# Antibody mutations against a carrier domain-containing protein

The target is a carrier domain-containing protein from Actinomycetes.

Target sequence (residues written without a prefix): MARQILGEISGRAADSIIASTRLSDLGLDSLGRLTLAVLLEERTGRPIPDHELLSVQTVDDLERLLTSSERSA

Starting antibody Fv (heavy chain H:, light chain L:, each numbered sequentially): VH: QITLKESGPTLVKPTQTLTLTCTFSGFSLDTLSFAISWIRQPPGKALEWLASINSNDNTVNNPSLKSRLTVTKDTSKNQVVLTMTNMDPVDTATYYCARSFSQNGKFQVFEVWGQGTLVTVSS VL: DIQMTQSPSSLSTSVGDRVTITCRASQGISKFLAWYQQKPGKAPKLLIYAASHLESGVASRFSGSGSGTDFTFTISSLQPEDVATYFCQQGRKLPFTFGQGTKLEIK

Here is the predicted structure of the unmutated complex.
């Protein structure tokens, strides 16, 4: 789910995106992160606070954030 | 200060090709987060998005017009060029260029607009 | 193509009044909605993006809300300089499309 969304935003193939990939290496600046937050809310039904998303640096960080959110829901 | 300005002919005959140039300043088109977009507005009607081009020369075009549109850029001159073939009176509109927020040519918002140029298509 | 329908088509109200304009998308667009102001003879000006994010330099009396298909644009206290046509725009799916506009006038 997360890697598919990141592929759509960045234009990279989802299977080329790995856990260690940095969001900055995908070209995601603050506007790209806003777009990511909106698309994640669309898929999960829950808003992701900006401060939590700001702490995400890698795909692994993002996937861990999403897994924590699902368990808490 | 970010500015964009449209230039080109204001009168075109039916079947002719329109060439418009967008000259921009105050920023460089060097990130994938920005694109230059072309939008038109027929008199008294809604805005219509035409095409966008990003820093990597990737373009997205309105599918209804894609066979008629070409967008290119010249980064050394801070210019983007729209070419639209086979002009018809229904294409009479004010043509704008804009800097858009863009992610991979998608999710676009038109942040800063040029003043626009009215192009009339008439015999 | 995603059709964007605004309501009302025109509105006449008094300085200081609260103005509400709605925009409905024919398909879900999440929060990829922007609002623009266009004064006669001028280019559109971006006011709001991502449904609710105010563009830099835009007065705080402007606000937006909504998600999915139903969106609202609000001017909390109408000022004389707010006379304009207002447009919504979706950026979620190609082709990017605009609403037909709402013409706002002062009585």
């Amino acid at each position: 789910m997360a890697r598919q969304i990141l592929g759509e935003i960045s234009g990279r193939a989802a299977d080329s995106i790995i856990a260690s990939t940095r969001l900055s290496d995908l070209g995601l600046d603050s506007l790209g992160r806003l777009t990511l937050a909106v698309l994640l809310e669309e898929r999960t039904g829950r808003p992701i606070p900006d401060h939590e998303l700001l702490s995400v640096q890698t795909v692994d960080d993002l996937e861990r954030l999403l897994t924590s959110s699902e368990r808490s829901a | 200060q970010i500015t964009l300005k449209e230039s080109g002919p204001t009168l075109v005959k039916p079947t002719q090709t329109l060439t418009l140039t967008c000259t921009f300043s105050g920023f460089s088109l060097d990130t994938l987060s920005f694109a230059i977009s072309w939008i038109r507005q027929p008199p008294g009607k809604a805005l219509e998005w035409l095409a966008s081009i990003n820093s990597n020369d990737n373009t997205v075009n309105n599918p209804s017009l894609k066979s008629r549109l070409t967008v290119t850029k010249d980064t050394s001159k801070n210019q983007v060029v729209l070419t639209m073939t086979n002009m018809d009176p229904v294409d009479t509109a004010t043509y704008y260029c804009a800097r858009s927020f863009s992610q991979n040519g998608k999710f676009q918002v038109f942040e800063v607009w040029g003043q626009g140029t009215l192009v009339t298509v008439s015999s | 193509d995603i059709q964007m329908t605004q309501s009302p088509s025109s509105l006449s109200t008094s300085v200081g009044d609260r103005v509400t304009i709605t925009c409905r998308a024919s398909q879900g667009i999440s929060k990829f909605l922007a609002w623009y102001q266009q004064k006669p003879g001028k280019a559109p000006k971006l006011l709001i993006y991502a449904a609710s994010h105010l563009e830099s330099g835009v007065a705080s009396r402007f606000s937006g809300s909504g998600s999915g298909t139903d969106f609202t644009f609000t001017i909390s206290s109408l000022q004389p300089e707010d006379v304009a046509t207002y447009f919504c725009q979706q950026g979620r799916k190609l082709p990017f499309t605009f609403g037909q506009g709402t013409k706002l006038e002062i009585k």

All structures and outcomes here are computed predictions, not laboratory measurements.

## Candidate 1: H:S33→N, H:Q103→F, H:F107→Y

How do these heavy-chain loop mutations affect the starting design?

Result: They are predicted to be advantageous and are carried forward. H:F103 keeps the glutamine's contacts with I9, G32 and T35 and adds L28, L36 and L39, a largely hydrophobic patch that plausibly suits a phenyl ring. H:N33 trades serine's hydrogen bond to D29 for bonds to the L26 and G27 backbone. H:Y107 keeps L39 but loses E8 and T35. The individual contributions are not separated.

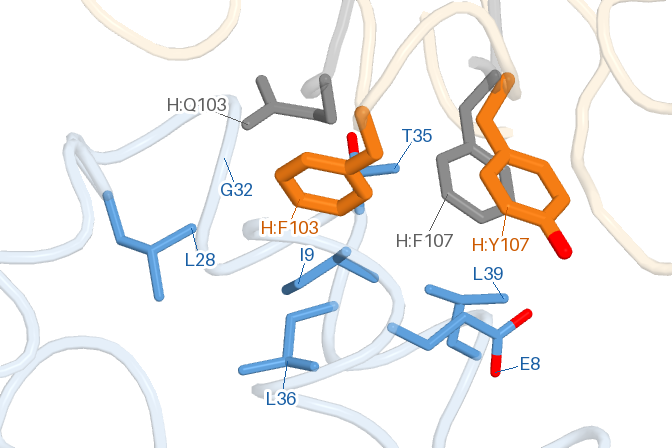
H:Q103→F and H:F107→Y, old side chains gray and new ones orange, with target E8, I9, L28, G32, T35, L36 and L39 in blue. Each close-up shows one of several predicted models, with close polar atoms joined by dashes; the discussion ignores those that don't recur across predictions.

## Candidate 2: L:K31→L

What happens when leucine replaces this CDR-L1 lysine?

Result: Compared with the best design so far, this is predicted to be severely damaging. L:K31 rests against V38 and forms a salt bridge with E41. The variant cannot be placed reliably, but losing that charge pair is a likely cause.

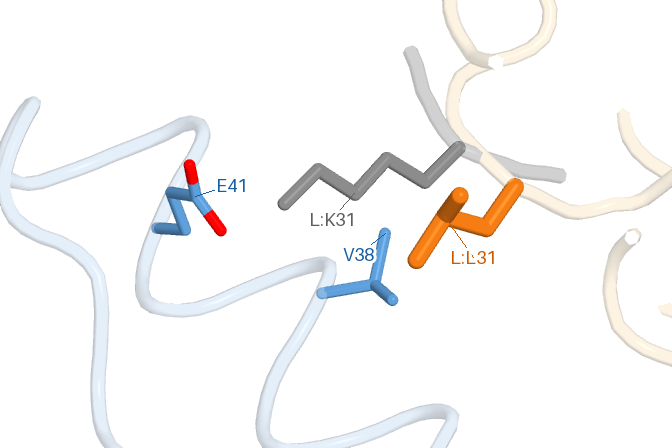
L:K31→L with target V38 and E41.

## Candidate 3: H:F103→Y, L:F32→Y

What does adding a hydroxyl to each ring do?

Result: The pair is predicted to be strongly damaging, and no dependable complex emerges. H:F103 occupies the hydrophobic patch, while L:F32 lies against T35, V38 and L39. Burying a hydroxyl at either site could be costly.

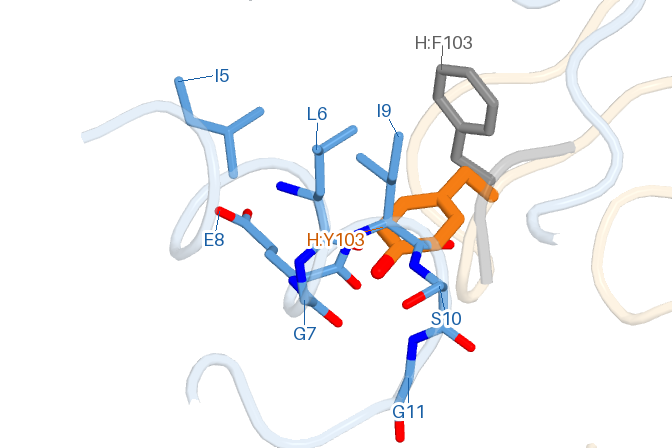
H:F103→Y, overlaid on the earlier design's pose, with target residues I5 through G11.

## Candidate 4: H:L32→Y, H:N104→L, H:K106→R

How does this mix of CDR-H1 and CDR-H3 mutations fare?

Result: It is predicted to be severely damaging. Beforehand, H:L32 contacts L26 and G27, H:N104 grazes E8, I9 and G11, and H:K106 has no consistent target partner. The variant's placement is uncertain, so contacts cannot identify the cause.

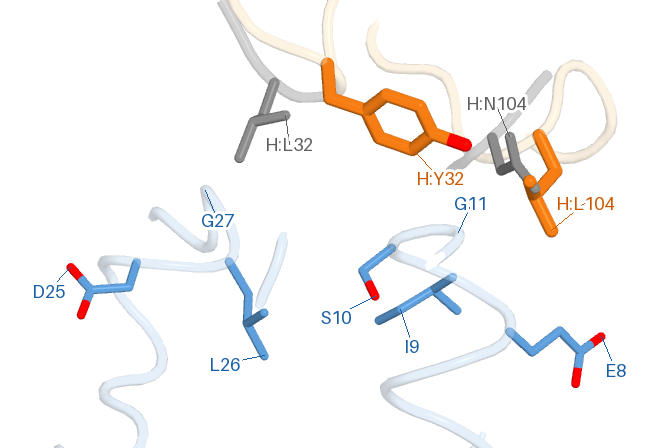
H:L32→Y and H:N104→L, overlaid on the earlier design's pose, with target E8–G11 and D25–G27.

## Candidate 5: H:E111→S, L:K31→A

What follows when small, neutral side chains replace these charged ones?

Result: The change is predicted to be strongly damaging, leaving the binding geometry unresolved. Alanine cannot form the lysine's salt bridge to E41, which may explain the loss. Shortening H:E111, which touches the target's L31, could also contribute.

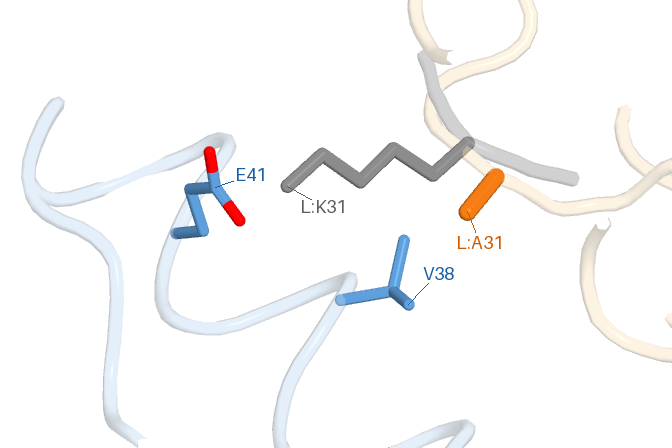
L:K31→A with target V38 and E41.

## Candidate 6: L:S52→K, L:G91→N

What is the effect of larger side chains in CDR-L2 and CDR-L3?

Result: Together they are predicted to be strongly advantageous, and both join the best design so far. Neither original residue contacts the target consistently. L:K52 now forms a salt bridge with D50, while L:N91 still has no steady partner. Reaching D50 may help, although an indirect effect of L:N91 remains possible.

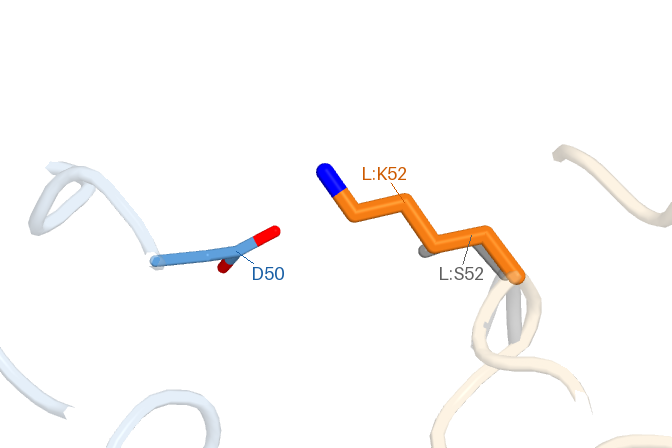
L:S52→K with target D50.

## Candidate 7: L:K52→H, L:R92→H

How does histidine perform at these basic positions?

Result: The mutations are predicted to be tolerated, with essentially no change, and are not kept. L:H52 only brushes D50, and L:H92 hydrogen-bonds to E42 where arginine makes a salt bridge. Full positive charges therefore seem dispensable here.

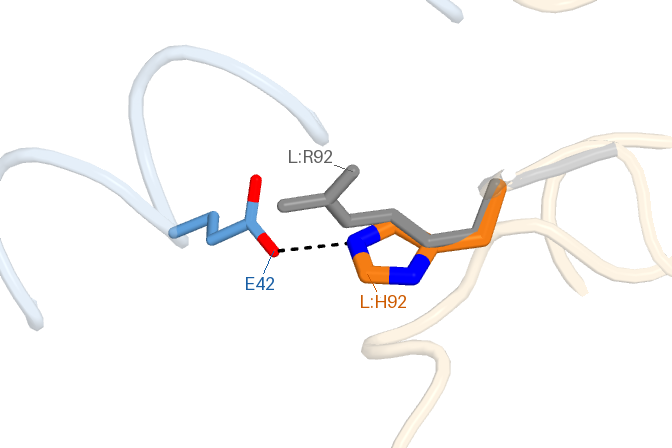
L:R92→H with target E42.

## Candidate 8: H:N33→V, H:F101→I

What do branched aliphatic residues do at these sites?

Result: They are predicted to be severely damaging. H:V33 touches G27, but its side chain cannot hydrogen-bond to the target backbone. H:I101 retains the target's L31 while losing the ring's contacts with G32 and T35. Both losses may matter.

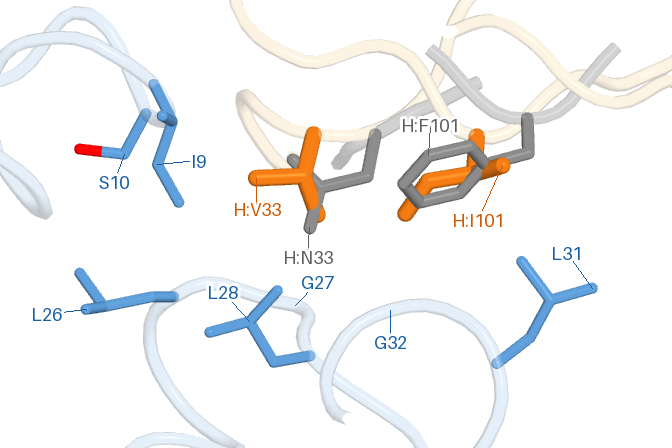
H:N33→V and H:F101→I with target I9, S10, L26–L28, L31 and G32.

## Candidate 9: L:K31→L, L:H53→Y

How does leucine at L:31 fare alongside a CDR-L2 tyrosine?

Result: This combination is predicted to be strongly damaging and gives no trustworthy pose. L:H53 originally lies against L34. Since L:K31→L is harmful alone, the tyrosine's own effect is unclear.

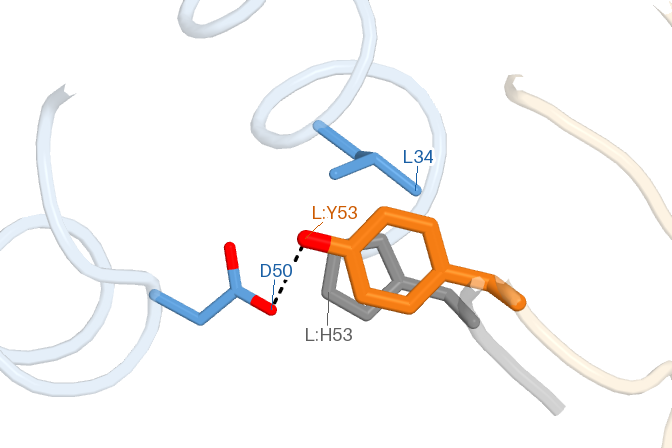
L:H53→Y with target L34 and D50.

## Candidate 10: H:F103→L, L:K31→Y

What if CDR-H3 gives up a ring and CDR-L1 acquires one?

Result: The exchange is predicted to be severely damaging. H:L103 still meets I9, G32 and T35 but no longer reaches L28 or L36. L:Y31 preserves the V38 contact without the E41 salt bridge. Reduced packing and the missing charge probably both count.

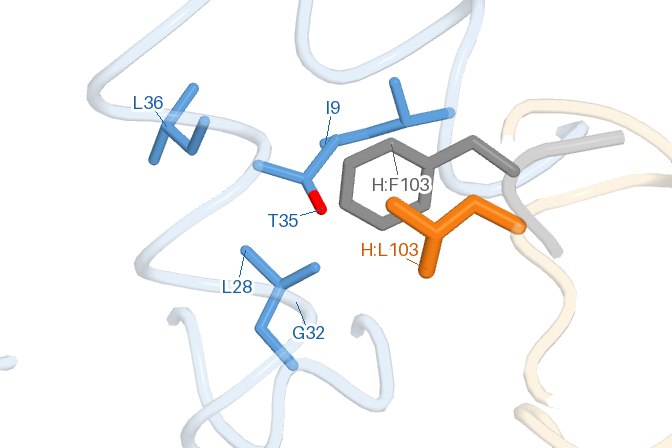
H:F103→L with target I9, L28, G32, T35 and L36.

## Candidate 11: H:V109→I

Does an extra carbon matter at this CDR-H3 position?

Result: Isoleucine is predicted to be tolerated, making no real difference, so valine stays. H:V109 sits against the target's L31, whereas isoleucine only skims L31 and T35. The added bulk appears to offer no useful packing.

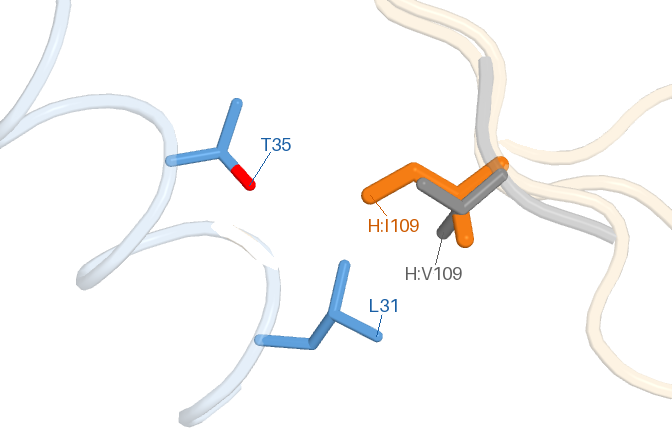
H:V109→I with target L31 and T35.

## Candidate 12: H:N104→R, H:Y107→A, L:K31→S

What comes of lengthening one side chain and shortening two others?

Result: The set is predicted to be strongly damaging. Alanine removes the ring that meets L39, serine removes the charge facing E41, and arginine adds bulk near E8, I9 and G11. Without a reliable pose, these remain only possible causes.

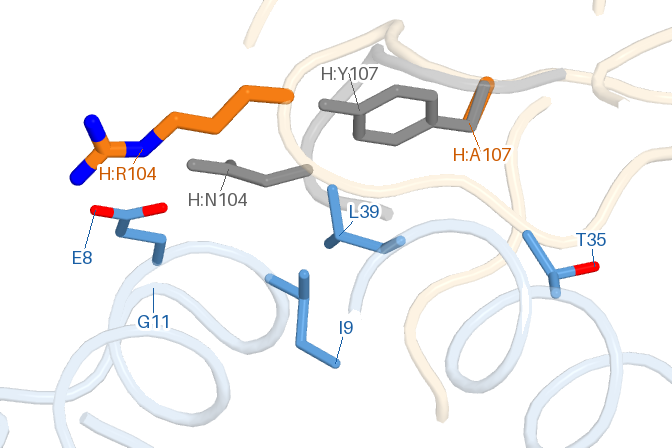
H:Y107→A and H:N104→R, overlaid on the earlier design's pose, with target E8, I9, G11, T35 and L39.

## Candidate 13: H:F103→W, H:N104→Q, L:S30→R

How does the interface respond to three larger residues?

Result: They are predicted to be severely damaging. H:W103 covers the phenylalanine's patch plus L39, H:Q104 hydrogen-bonds to the S10 backbone, and L:R30 replaces a hydrogen bond to E42 with a salt bridge. L:K52 loses its bridge to D50, but candidate 7 tolerates that loss, so the contacts do not readily explain this outcome.

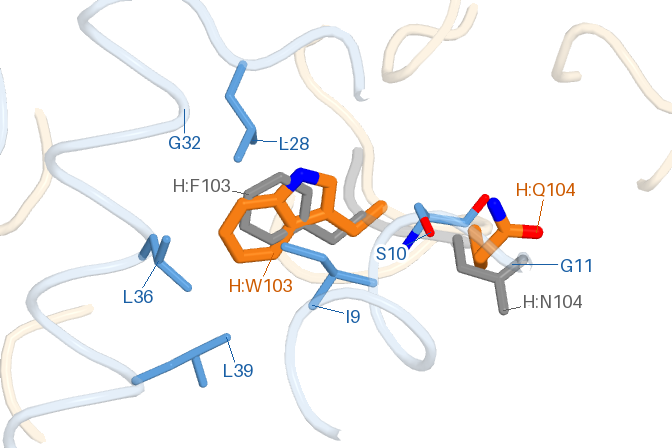
H:F103→W and H:N104→Q with target I9–G11, L28, G32, L36 and L39.

## Candidate 14: H:F34→R

What happens when arginine replaces this CDR-H1 phenylalanine?

Result: The mutation is predicted to be advantageous and enters the best design so far. H:F34 has no lasting target contact, whereas H:R34 forms a salt bridge with D29, the likely source of the gain. H:N104 also picks up a hydrogen bond to the E8 backbone.

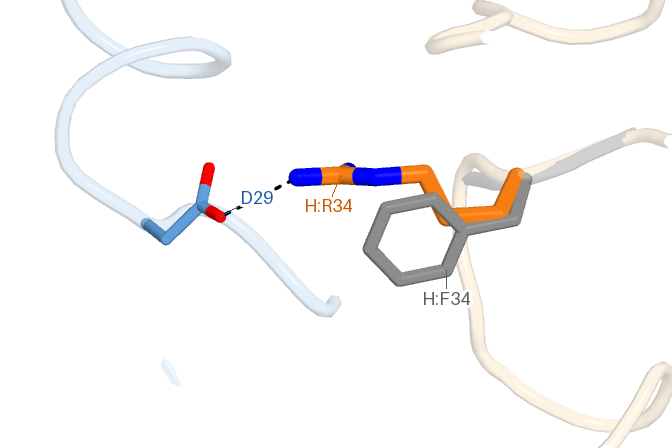
H:F34→R with target D29.

## Candidate 15: H:N33→V

What does this valine do on its own?

Result: It is predicted to be damaging. Hydrogen bonds to the L26 and G27 backbone give way to simple contact with G27. Neighbouring H:L32 shifts from those residues to S10, and H:E111 comes close to the similarly charged D29. Asparagine's amide thus appears to hold this loop in position.

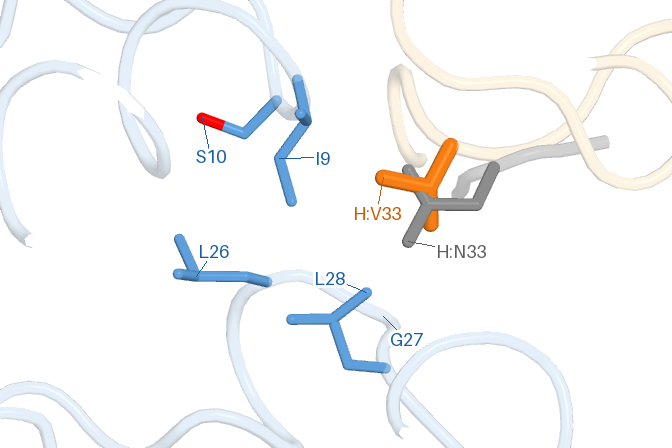
H:N33→V with target I9, S10 and L26–L28.

## Candidate 16: H:F103→L, L:K31→E

How does leucine at H:103 combine with a charge reversal?

Result: This pairing is predicted to be damaging. Of the phenylalanine's partners, H:L103 keeps only I9. L:E31 still touches V38 but puts negative charge beside E41, and the L:K52 bridge to D50 disappears. The contacts leave unexplained why the penalty is milder than in candidate 10, which has a different parent.

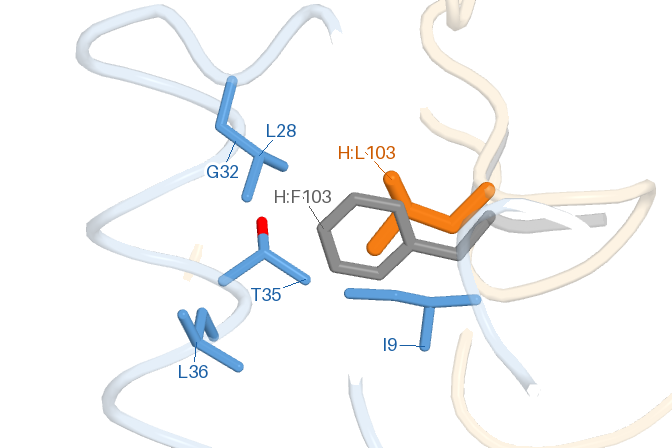
H:F103→L with target I9, L28, G32, T35 and L36.

## Candidate 17: H:F103→L, L:S30→Y, L:H53→Y

What if the same leucine comes with two light-chain tyrosines?

Result: The trio is predicted to be strongly damaging. L:Y30 hydrogen-bonds to E41 instead of E42, and L:Y53 adds a hydrogen bond to D50. However, H:L103 again touches only I9, L:K31 leaves V38, and L:K52 loses its salt bridge. These losses plausibly outweigh the new polar contacts.

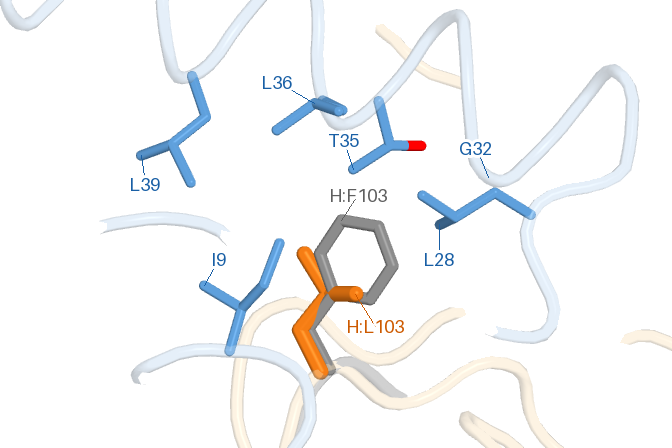
H:F103→L with target I9, L28, G32, T35, L36 and L39.

## The resulting design

Candidate 14 is the best overall and is predicted to bind far better than the start. It carries H:S33→N, H:F34→R, H:Q103→F, H:F107→Y, L:S52→K and L:G91→N.

Its sequence: VH: QITLKESGPTLVKPTQTLTLTCTFSGFSLDTLNRAISWIRQPPGKALEWLASINSNDNTVNNPSLKSRLTVTKDTSKNQVVLTMTNMDPVDTATYYCARSFSFNGKYQVFEVWGQGTLVTVSS VL: DIQMTQSPSSLSTSVGDRVTITCRASQGISKFLAWYQQKPGKAPKLLIYAAKHLESGVASRFSGSGSGTDFTFTISSLQPEDVATYFCQQNRKLPFTFGQGTKLEIK

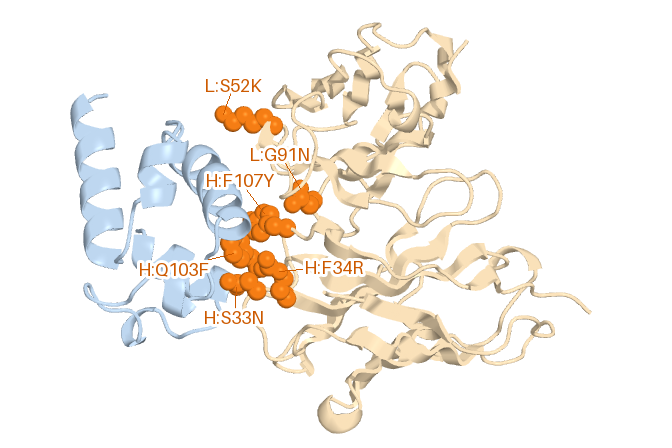
The whole final complex, target pale blue and binder pale orange, with side chains that differ from the start as orange spheres.

## What this target wants from a binder

The predictions favor hydrophobic packing supported by polar partners. Phenylalanine at H:103 covers I9, L28, G32, T35 and L36. H:F101 meets the target's L31, G32 and T35, while L:F32 and H:Y107 together cover V38 and L39.

Among polar positions, single mutations support lysine at L:31 for E41, arginine at H:34 for D29, and asparagine at H:33 for the L26 and G27 backbone. L:52 and L:92, facing D50 and E42, accept histidine as well as their lysine and arginine.

The predictions argue against removing the positive charge at L:31 or placing valine at H:33. Every candidate with leucine, tyrosine or tryptophan at H:103, or a replacement for H:N104, also fares worse, although always alongside other mutations. Extra bulk and extra contacts do not by themselves improve predicted binding.